# Mutations at the interface of a minibinder and an SDR family oxidoreductase

The target was an oxidoreductase of the short-chain dehydrogenase/reductase (SDR) family from a Gemmatimonadaceae bacterium. Its binding site consisted mostly of loops, which presented an aromatic patch bordered by basic residues and a short acidic stretch.

Target sequence: MDAPVAIVTGGGKRVGEAIARALGARGMRVAVHYNTSREEAERVAAEIGNGSMAFGADLGDPDAPRRLVADVVREFDRIDVLVNSASNFIRTPLSEVTVETWNRIFDVNLRAPFFLALEASKQMKDGGCIVNMSDLAGFETWPGFVPHGISKAGVTQMTRALAHQLAPRIRVNAIAPGVVLLPEDTTPESAAHLASTTPLRRHGTPADVAKAVLYLLDAEFVTGDVLFVDGGRHVRY

Starting binder, a helical design of 81 residues: MSSEESRRRLREAAEEYEEAYEEAKEAGMDEDDLDDWMYLGAELMGEARRALEDDDVDEAYELVSAALESLRNRIRRLRRR

The two are predicted to dock like this:
């Protein structure tokens, strides 16, 4: 089994699913990580084929990164790509922030990606690529999302620091998506407004993010960078 | 509509969105869907705040109200199951 292996956290749904399917379409074996959405992740892995499999782990558990990497290596004997796509998005008005909600945000959005990168990098002996998902809250200030925004800004600095430390063997980059997935039942009015305030005059799709991941995999002279996939929202002023 | 009345209605709509979010959680909406709805609300409320800076209070209210109606539609679908 010589096909390269990718881990996609949160790969059973939403943006992570699009990334997992795009990596599978490139001929990779995909470790589709899930927390609670086992059936969705198993379906995605089966439809990708190539020996792809689903792997369950609660990334709020501090030992989960080590266990997930160990489980993937047990099944696939290598890791070549890590996409840290799993995230939460918890609102925390400043008057209501607690250490508990802070930890829930940071455990999933920053601590887990960091330790997954460290553990996976040990398995990337012949080289590898790590892609971390940030978002616009890590680059703007969003009332009610201060701990979340800090965690996503932390993803940027983690990306830069690991890119330096793991070079030249491993490249590390981030993607900051903006409005690439609208919930089912979003009204046409809401969708139209978000499109009208986006410089490219549409919202994005999970496929736009997946295409950026594929670019970063191929971009051998790109490391330590953040790629905005947001139709220009971060400069919409 | 007066600027103060429109701002009051905006605050009420935002509070109703927070209540609907909690109602969705209690109705069993999965955490990923909840996060997607919270993200949409954050983006639309951000746009509403910018509209207020330009004194476009009616647009700000319409943005928050549209988000609320979308989420309420989703809750109604969950409860039919």
């Amino acid at each position: 089994m010589d096909a390269p292996v990718a881990i996609v956290t949160g790969g059973g749904k939403r943006v992570g699913e699009a990334i997992a399917r795009a990596l599978g379409a490139r001929g990779m074996r995909v470790a589709v990580h899930y927390n609670t959405s086992r059936e969705e992740a198993e379906r995605v892995a089966a439809e990708i084929g190539n020996g792809s499999m689903a792997f369950g782990a609660d990334l709020g558990d501090p030992d989960a990164p080590r266990r997930l990497v160990a489980d993937v290596v047990r099944e696939f004997d290598r890791i070549d790509v890590l996409v840290n796509s799993a995230s939460n998005f918890i609102r925390t008005p400043l008057s209501e922030v607690t250490v508990e909600t802070w930890n829930r945000i940071f455990d999933v959005n920053l601590r887990a990606p960091f330790f997954l990168a460290l553990e996976a990098s040990k398995q990337m002996k012949d080289g590898g690529c790590i892609v971390n998902m940030s978002d616009l809250a890590g680059f703007e200030t969003w009332p009610g999302f201060v701990p979340h925004g800090i965690s996503k800004a932390g993803v940027t600095q983690m990306t830069r620091a690991l890119a330096h430390q793991l070079a030249p063997r491993i490249r590390v980059n981030a993607i900051a998506p903006g409005v690439v997935l609208l919930p089912e039942d979003t009204t046409p009015e809401s969708a139209a407004h978000l499109a009208s305030t986006t410089p490219l005059r549409r919202h994005g799709t999970p496929a736009d993010v997946a295409k950026a991941v594929l670019y970063l995999l191929d971009a051998e002279f790109v490391t330590g960078d953040v790629l905005f996939v947001d139709g220009g929202r971060h400069v919409r002023y | 509509m007066s600027s103060e009345e429109s701002r009051r209605r905006l605050r009420e709509a935002a509070e109703e969105y927070e209540e609907a979010y909690e109602e969705a959680k209690e109705a069993g909406m999965d955490e990923d869907d909840l996060d997607d709805w919270m993200y949409l609300g954050a983006e639309l409320m951000g746009e509403a705040r910018r509209a207020l800076e330009d004194d476009d209070v009616d647009e700000a209210y319409e943005l928050v109200s549209a988000a609320l109606e979308s989420l309420r539609n989703r809750i109604r679908r969950l409860r039919r199951r």

All structures and binding outcomes described here were predicted by computation, and none was measured in an experiment.

In the starting model, binder helix 2 lay across the target's F89, W142 and F145, with acidic side chains reaching target K13 and R14 at one end and R233 and R236 at the other. Helix 1 met target R91, while helix 3 ran beside the target loop containing E184 and D185. Each round mutated the best design so far and was judged against it.

## Helix 3 and the acidic loop

Round 1 made V64I in helix 3, where the valine had no lasting contact with the target. The variant ranked worse and was dropped. The isoleucine did not engage the target either, and binder L40 replaced L44 against target L194, while binder E43 lost its packing with target W142. The extra methyl group may have shifted the binder's helices, though the contacts offered no direct explanation.

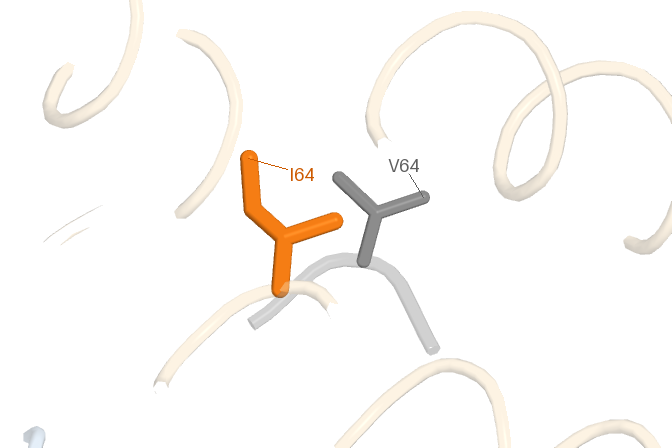
V64I, with the old side chain in gray and the new in orange; target residues, blue in the close-ups, were too distant to be drawn here. In every panel, a dashed line is a polar contact in that particular model; some don't hold up in repeat predictions, and the text doesn't count them.

Round 2 introduced W37Y in helix 2, replacing a tryptophan that rested on target P183 and D185. This design ranked far better and became the best so far. The tyrosine stayed against P183 and formed a hydrogen bond to the D185 backbone. Binder D36 also settled against target P183, and binder Y39 bonded to the backbone of target G178. Tyrosine probably suited this loop because its ring could cover the proline while its hydroxyl reached an exposed backbone group.

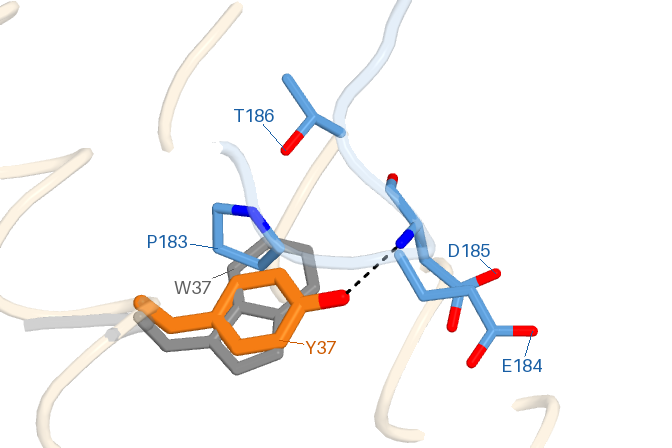
W37Y beside target P183, E184, D185 and T186.

## Helix 2 across the aromatic patch and its charged borders

In round 3, G46Y placed a large ring where the binder's glycine had made no stable target contact. The result ranked worse, so glycine stayed. The tyrosine touched target E140, T141, W142, R236 and Y237, but binder E43 now lay near the like-charged target E140, and binder Y39 lost its bond to target G178. Accommodating the ring may have cost more in this design than the added packing returned.

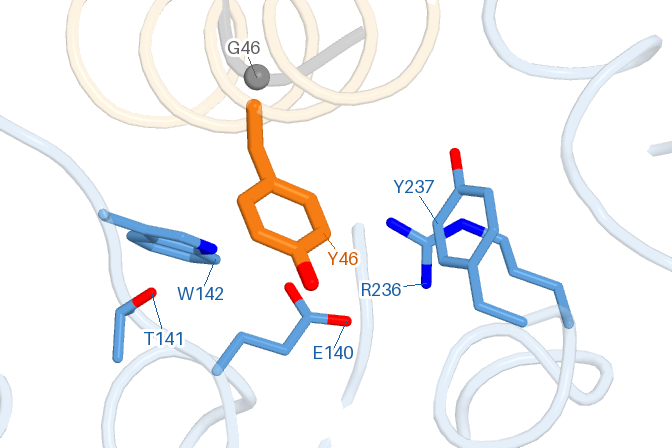
G46Y among target E140, T141, W142, R236 and Y237.

Round 4 tested D36E, lengthening an aspartate that lay against target R14 and P183 and formed a salt bridge with R14. The ranking was essentially unchanged, and the mutation was not kept. Glutamate preserved those contacts and also reached target L181. Either acid appeared able to pair with the flexible arginine.

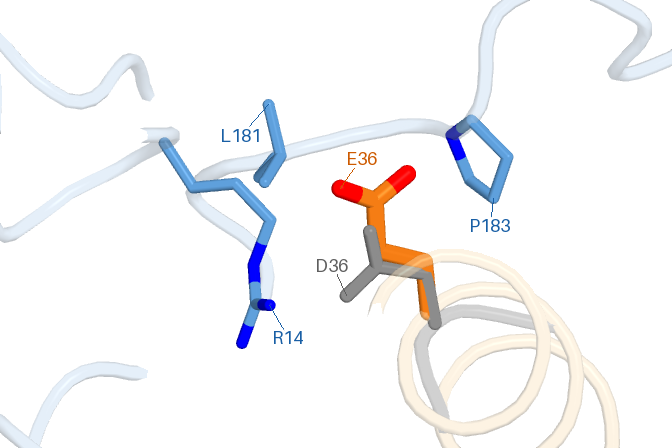
D36E with target R14, L181 and P183.

Round 5 combined Y39R and S70T. Binder Y39 had packed against target F89, W142 and V179 and bonded to the G178 backbone, while binder S70 had touched target T186 and hydrogen-bonded to T187 and S190. The pair ranked about the same and was set aside. The arginine retained F89 and formed a salt bridge with target D135, and the threonine leaned on target D185. The new charge pair may have offset the lost contacts, but the two effects were not separated.

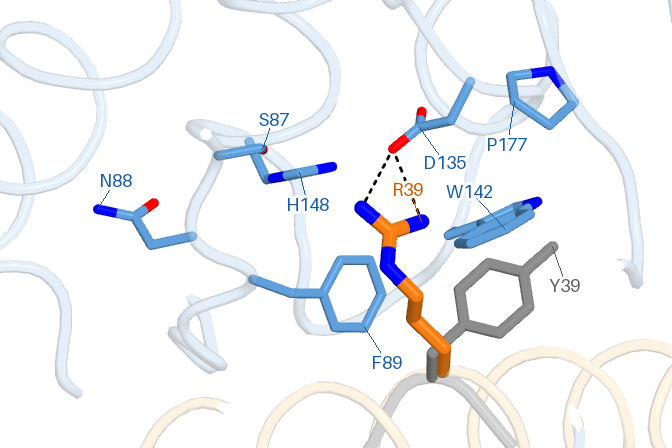
Y39R and nearby target residues, including F89, D135 and W142.

Round 6 made E43D, shortening a glutamate that contacted target W142 and V179 and paired with target R233. It ranked far worse and was rejected. The aspartate kept the salt bridge and the V179 contact but no longer reached W142. Binder D35 and Y39 also lost their bonds to the target backbone at F89 and G178, respectively. Since the charge was conserved, side-chain length was the likelier requirement.

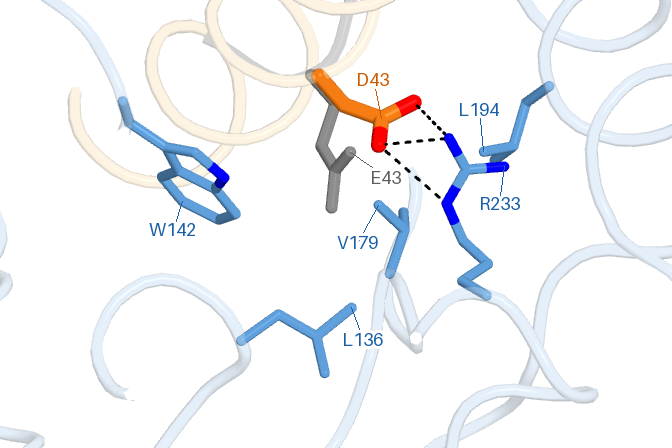
E43D with target L136, W142, V179, L194 and R233.

## Helix 1 and the middle of helix 2

Round 7 paired E18D with A42G. Binder E18 had formed a salt bridge with target R91, and binder A42 had sat against target F89, W142 and F145. The design ranked better, and both mutations were carried forward alongside W37Y. The aspartate maintained the salt bridge, whereas the glycine only grazed W142 and F145. Binder Y17 and Y21 now packed against target R91, with Y21 also bonding to its backbone. The smaller residues may have let helix 1 approach more closely, although neither mutation could be credited alone.

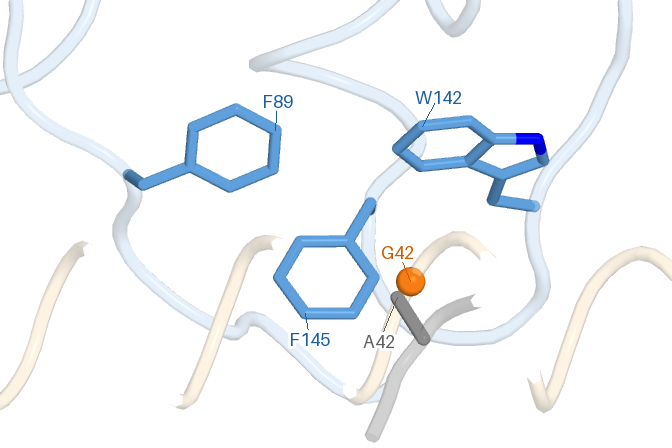
A42G facing target F89, W142 and F145.

Round 8 introduced E43Q and A66S. Binder E43 had contacted target W142, V179 and L194 and paired with R233, while the backbone of binder A66 had bonded to target S190. This variant ranked roughly level with the best design so far and was not adopted. The glutamine retained W142 and hydrogen-bonded to target R233 and the G178 backbone, and the serine added bonds to target T187 and S190. Together with E43D, this suggested that reach mattered more than charge at binder position 43, although the serine could have masked a loss.

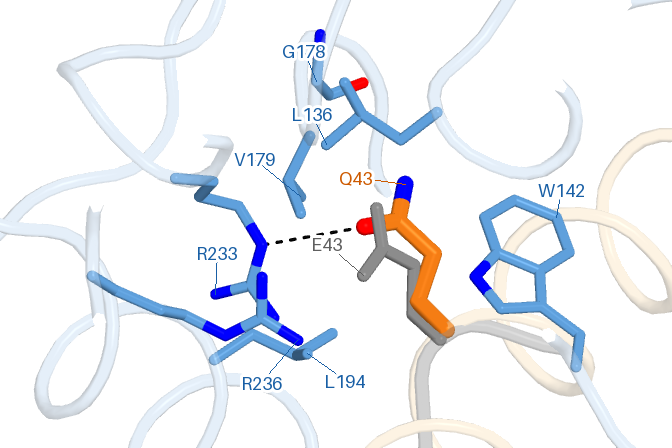
E43Q and surrounding target residues, including W142, G178 and R233.

In round 9, M45Q put a polar amide in place of a methionine that lay against target P143. The design ranked far worse, and methionine was retained. Glutamine still touched P143, but binder Y17 and Y21 came away from target R91, and binder D33 sat near the like-charged target E184. The hydrophobic methionine may have supported the arrangement that held helix 1 against the target.

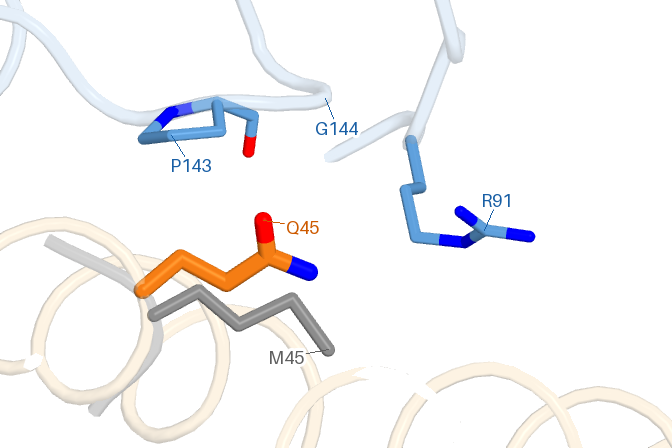
M45Q near target R91, P143 and G144.

Round 10 tried G46Y together with E47D. Binder G46 had only brushed target T141, W142 and P143, whereas binder E47 had hydrogen-bonded to target H193 and T197 and formed salt bridges with R233 and R236. The ranking hardly moved, and neither mutation was kept. The tyrosine made the same contacts as in round 3. The aspartate held both salt bridges and the H193 bond but exchanged T197 for target Y237. Binder E43 again lay near target E140, so that repulsion alone could not explain round 3. Either the shorter acid or the mutations from round 7 may have made the ring easier to accommodate.

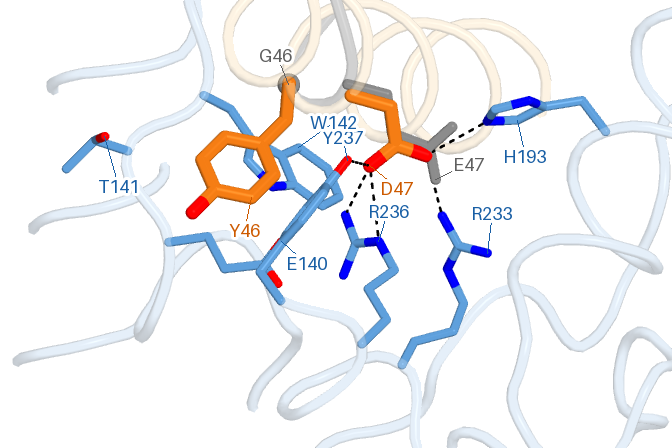
G46Y and E47D with target residues including W142, H193, R233, R236 and Y237.

Round 11 applied D36E to the updated binder, in which the aspartate still touched target P183 and paired with target R14. Again the design ranked about the same, and aspartate stayed. Glutamate reproduced these contacts, and the backbone of binder D32 gained a bond to target R14. This supported the inference that the length of this acid mattered little.

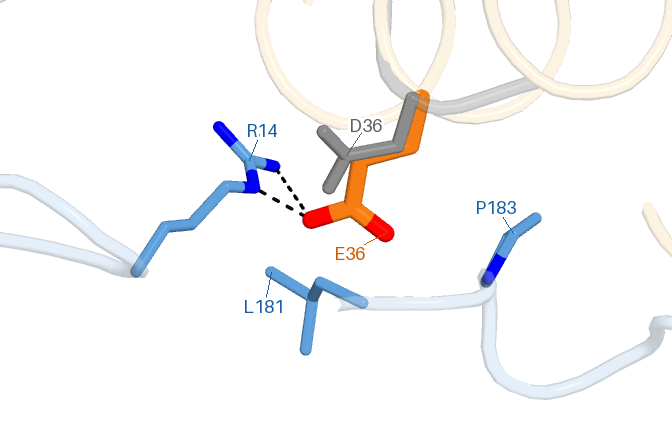
D36E alongside target R14, L181 and P183.

Round 12 combined the reversion G42A with R49Y. Binder G42 had made only glancing contact with target W142 and F145, and binder R49 had hydrogen-bonded to target T141 and rested on P143. The combination ranked worse and was discarded. Alanine regained its packing with the aromatic patch, while tyrosine kept P143 but lost the T141 bonds. Binder Y17 and Y21 left target R91 even though binder D18 remained. This was consistent with glycine helping to seat helix 1, but losing the arginine could also have caused the decline.

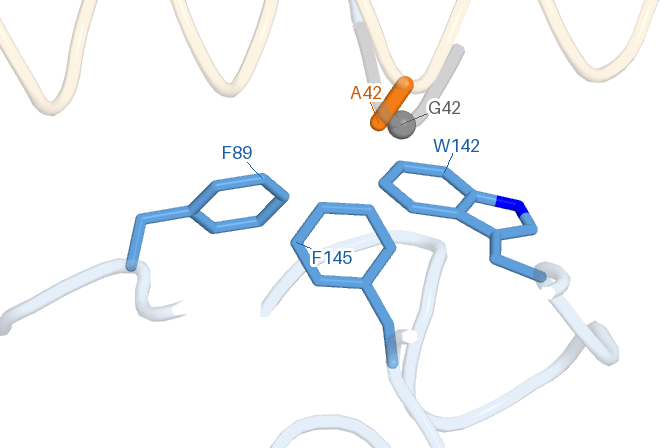
G42A against target F89, W142 and F145.

## The polar rim

Round 13 tested S70T alone, at a serine that touched target T186 and bonded to the T187 backbone. It ranked on a par with the best design so far and was not taken forward. Threonine contacted target D185 instead, and binder R74 lost its salt bridges with target E184 and D185. These polar contacts therefore seemed at least partly dispensable.

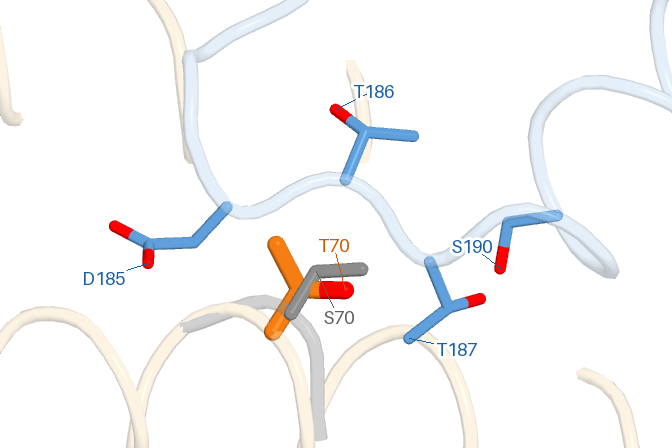
S70T beside target D185, T186, T187 and S190.

Round 14 removed two charges through D18N and R50L. Binder D18 had paired with target R91, and binder R50 had lain against target Y237. The variant ranked far worse, leaving the best design unchanged. Asparagine made a hydrogen bond to R91 in place of the salt bridge, and leucine only skimmed target R236. Binder Y21 also lost its hold on target R91, and binder Y39 its bond to the backbone of target V179. Looser anchoring of helix 1, loss of the Y237 contact, or both could have been responsible.

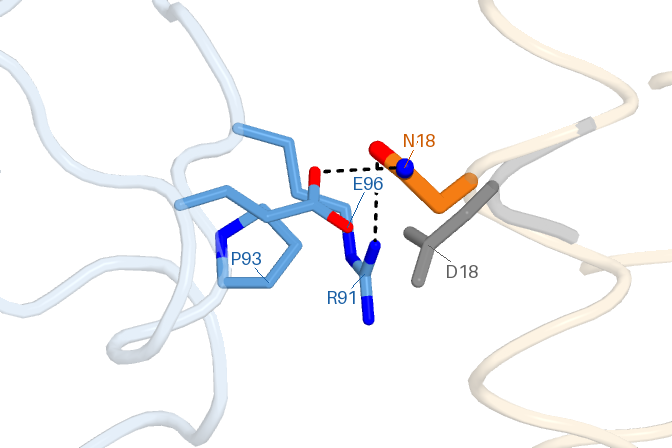
D18N near target R91, P93 and E96.

Round 15 made D30E and R74N. Binder D30, in a loop, had formed a salt bridge with target K13, and binder R74 had paired with target E184 and D185. This design ranked far worse and was dropped. The glutamate found no lasting partner, the asparagine scarcely reached D185, and binder D32 lost its salt bridge with target R14. Because the R74 bridges had disappeared without penalty in round 13, the losses at target K13 and R14 may have contributed, but neither mutation was tested alone.

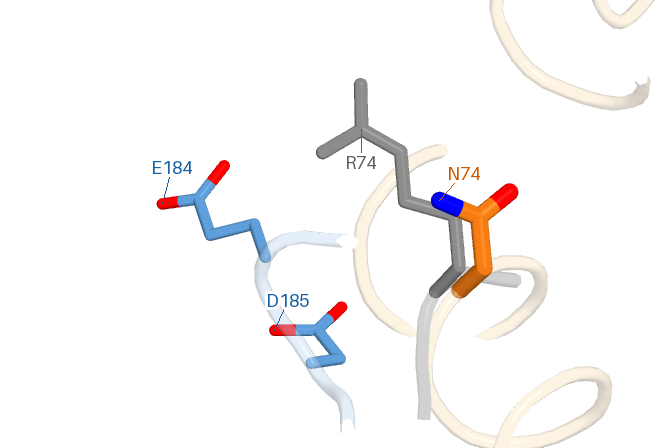
R74N opposite target E184 and D185.

## The interface as a whole

The best design overall came from round 7 and carried E18D, W37Y and A42G. It ranked far better than the starting binder, and its interface was predicted with confidence.

Final binder sequence: MSSEESRRRLREAAEEYDEAYEEAKEAGMDEDDLDDYMYLGGELMGEARRALEDDDVDEAYELVSAALESLRNRIRRLRRR

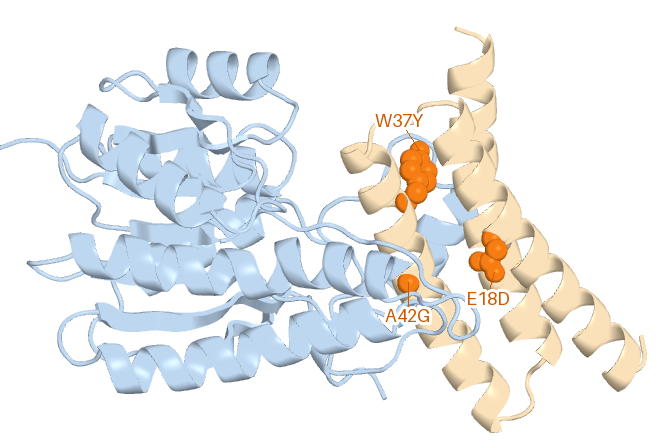
The final complex, with the target in pale blue, the binder in pale orange and the side chains that differ from the start as orange spheres.

The predictions favored a helix laid across the target's aromatic patch, with binder M38 and Y39 covering it and a hydrophobic M45 beside target P143. The clearest single gain came from tyrosine at binder position 37, which offered a ring to target P183 and a hydrogen bond to the D185 backbone. Aspartate at binder position 18 and glycine at 42 were favored as a pair, accompanied by packing of binder Y17 and Y21 against target R91. Binder position 43 appeared to need a polar side chain as long as glutamate, able to reach both target W142 and R233.

Around the rim, the favored design matched binder acids at 30, 32 and 36 to target K13 and R14, and an acid at 47 to target R233 and R236. It kept arginines at 49, 50 and 74, each of which was replaced only in a double mutant that ranked worse or far worse. Binder position 36 accepted either acid, and 70 either serine or threonine. The predictions argued against shortening the binder's side chain at 43, placing a polar amide at 45, enlarging valine to isoleucine at 64, or adding tyrosine at 46 on its own, where extra contact with the target did not improve predicted binding.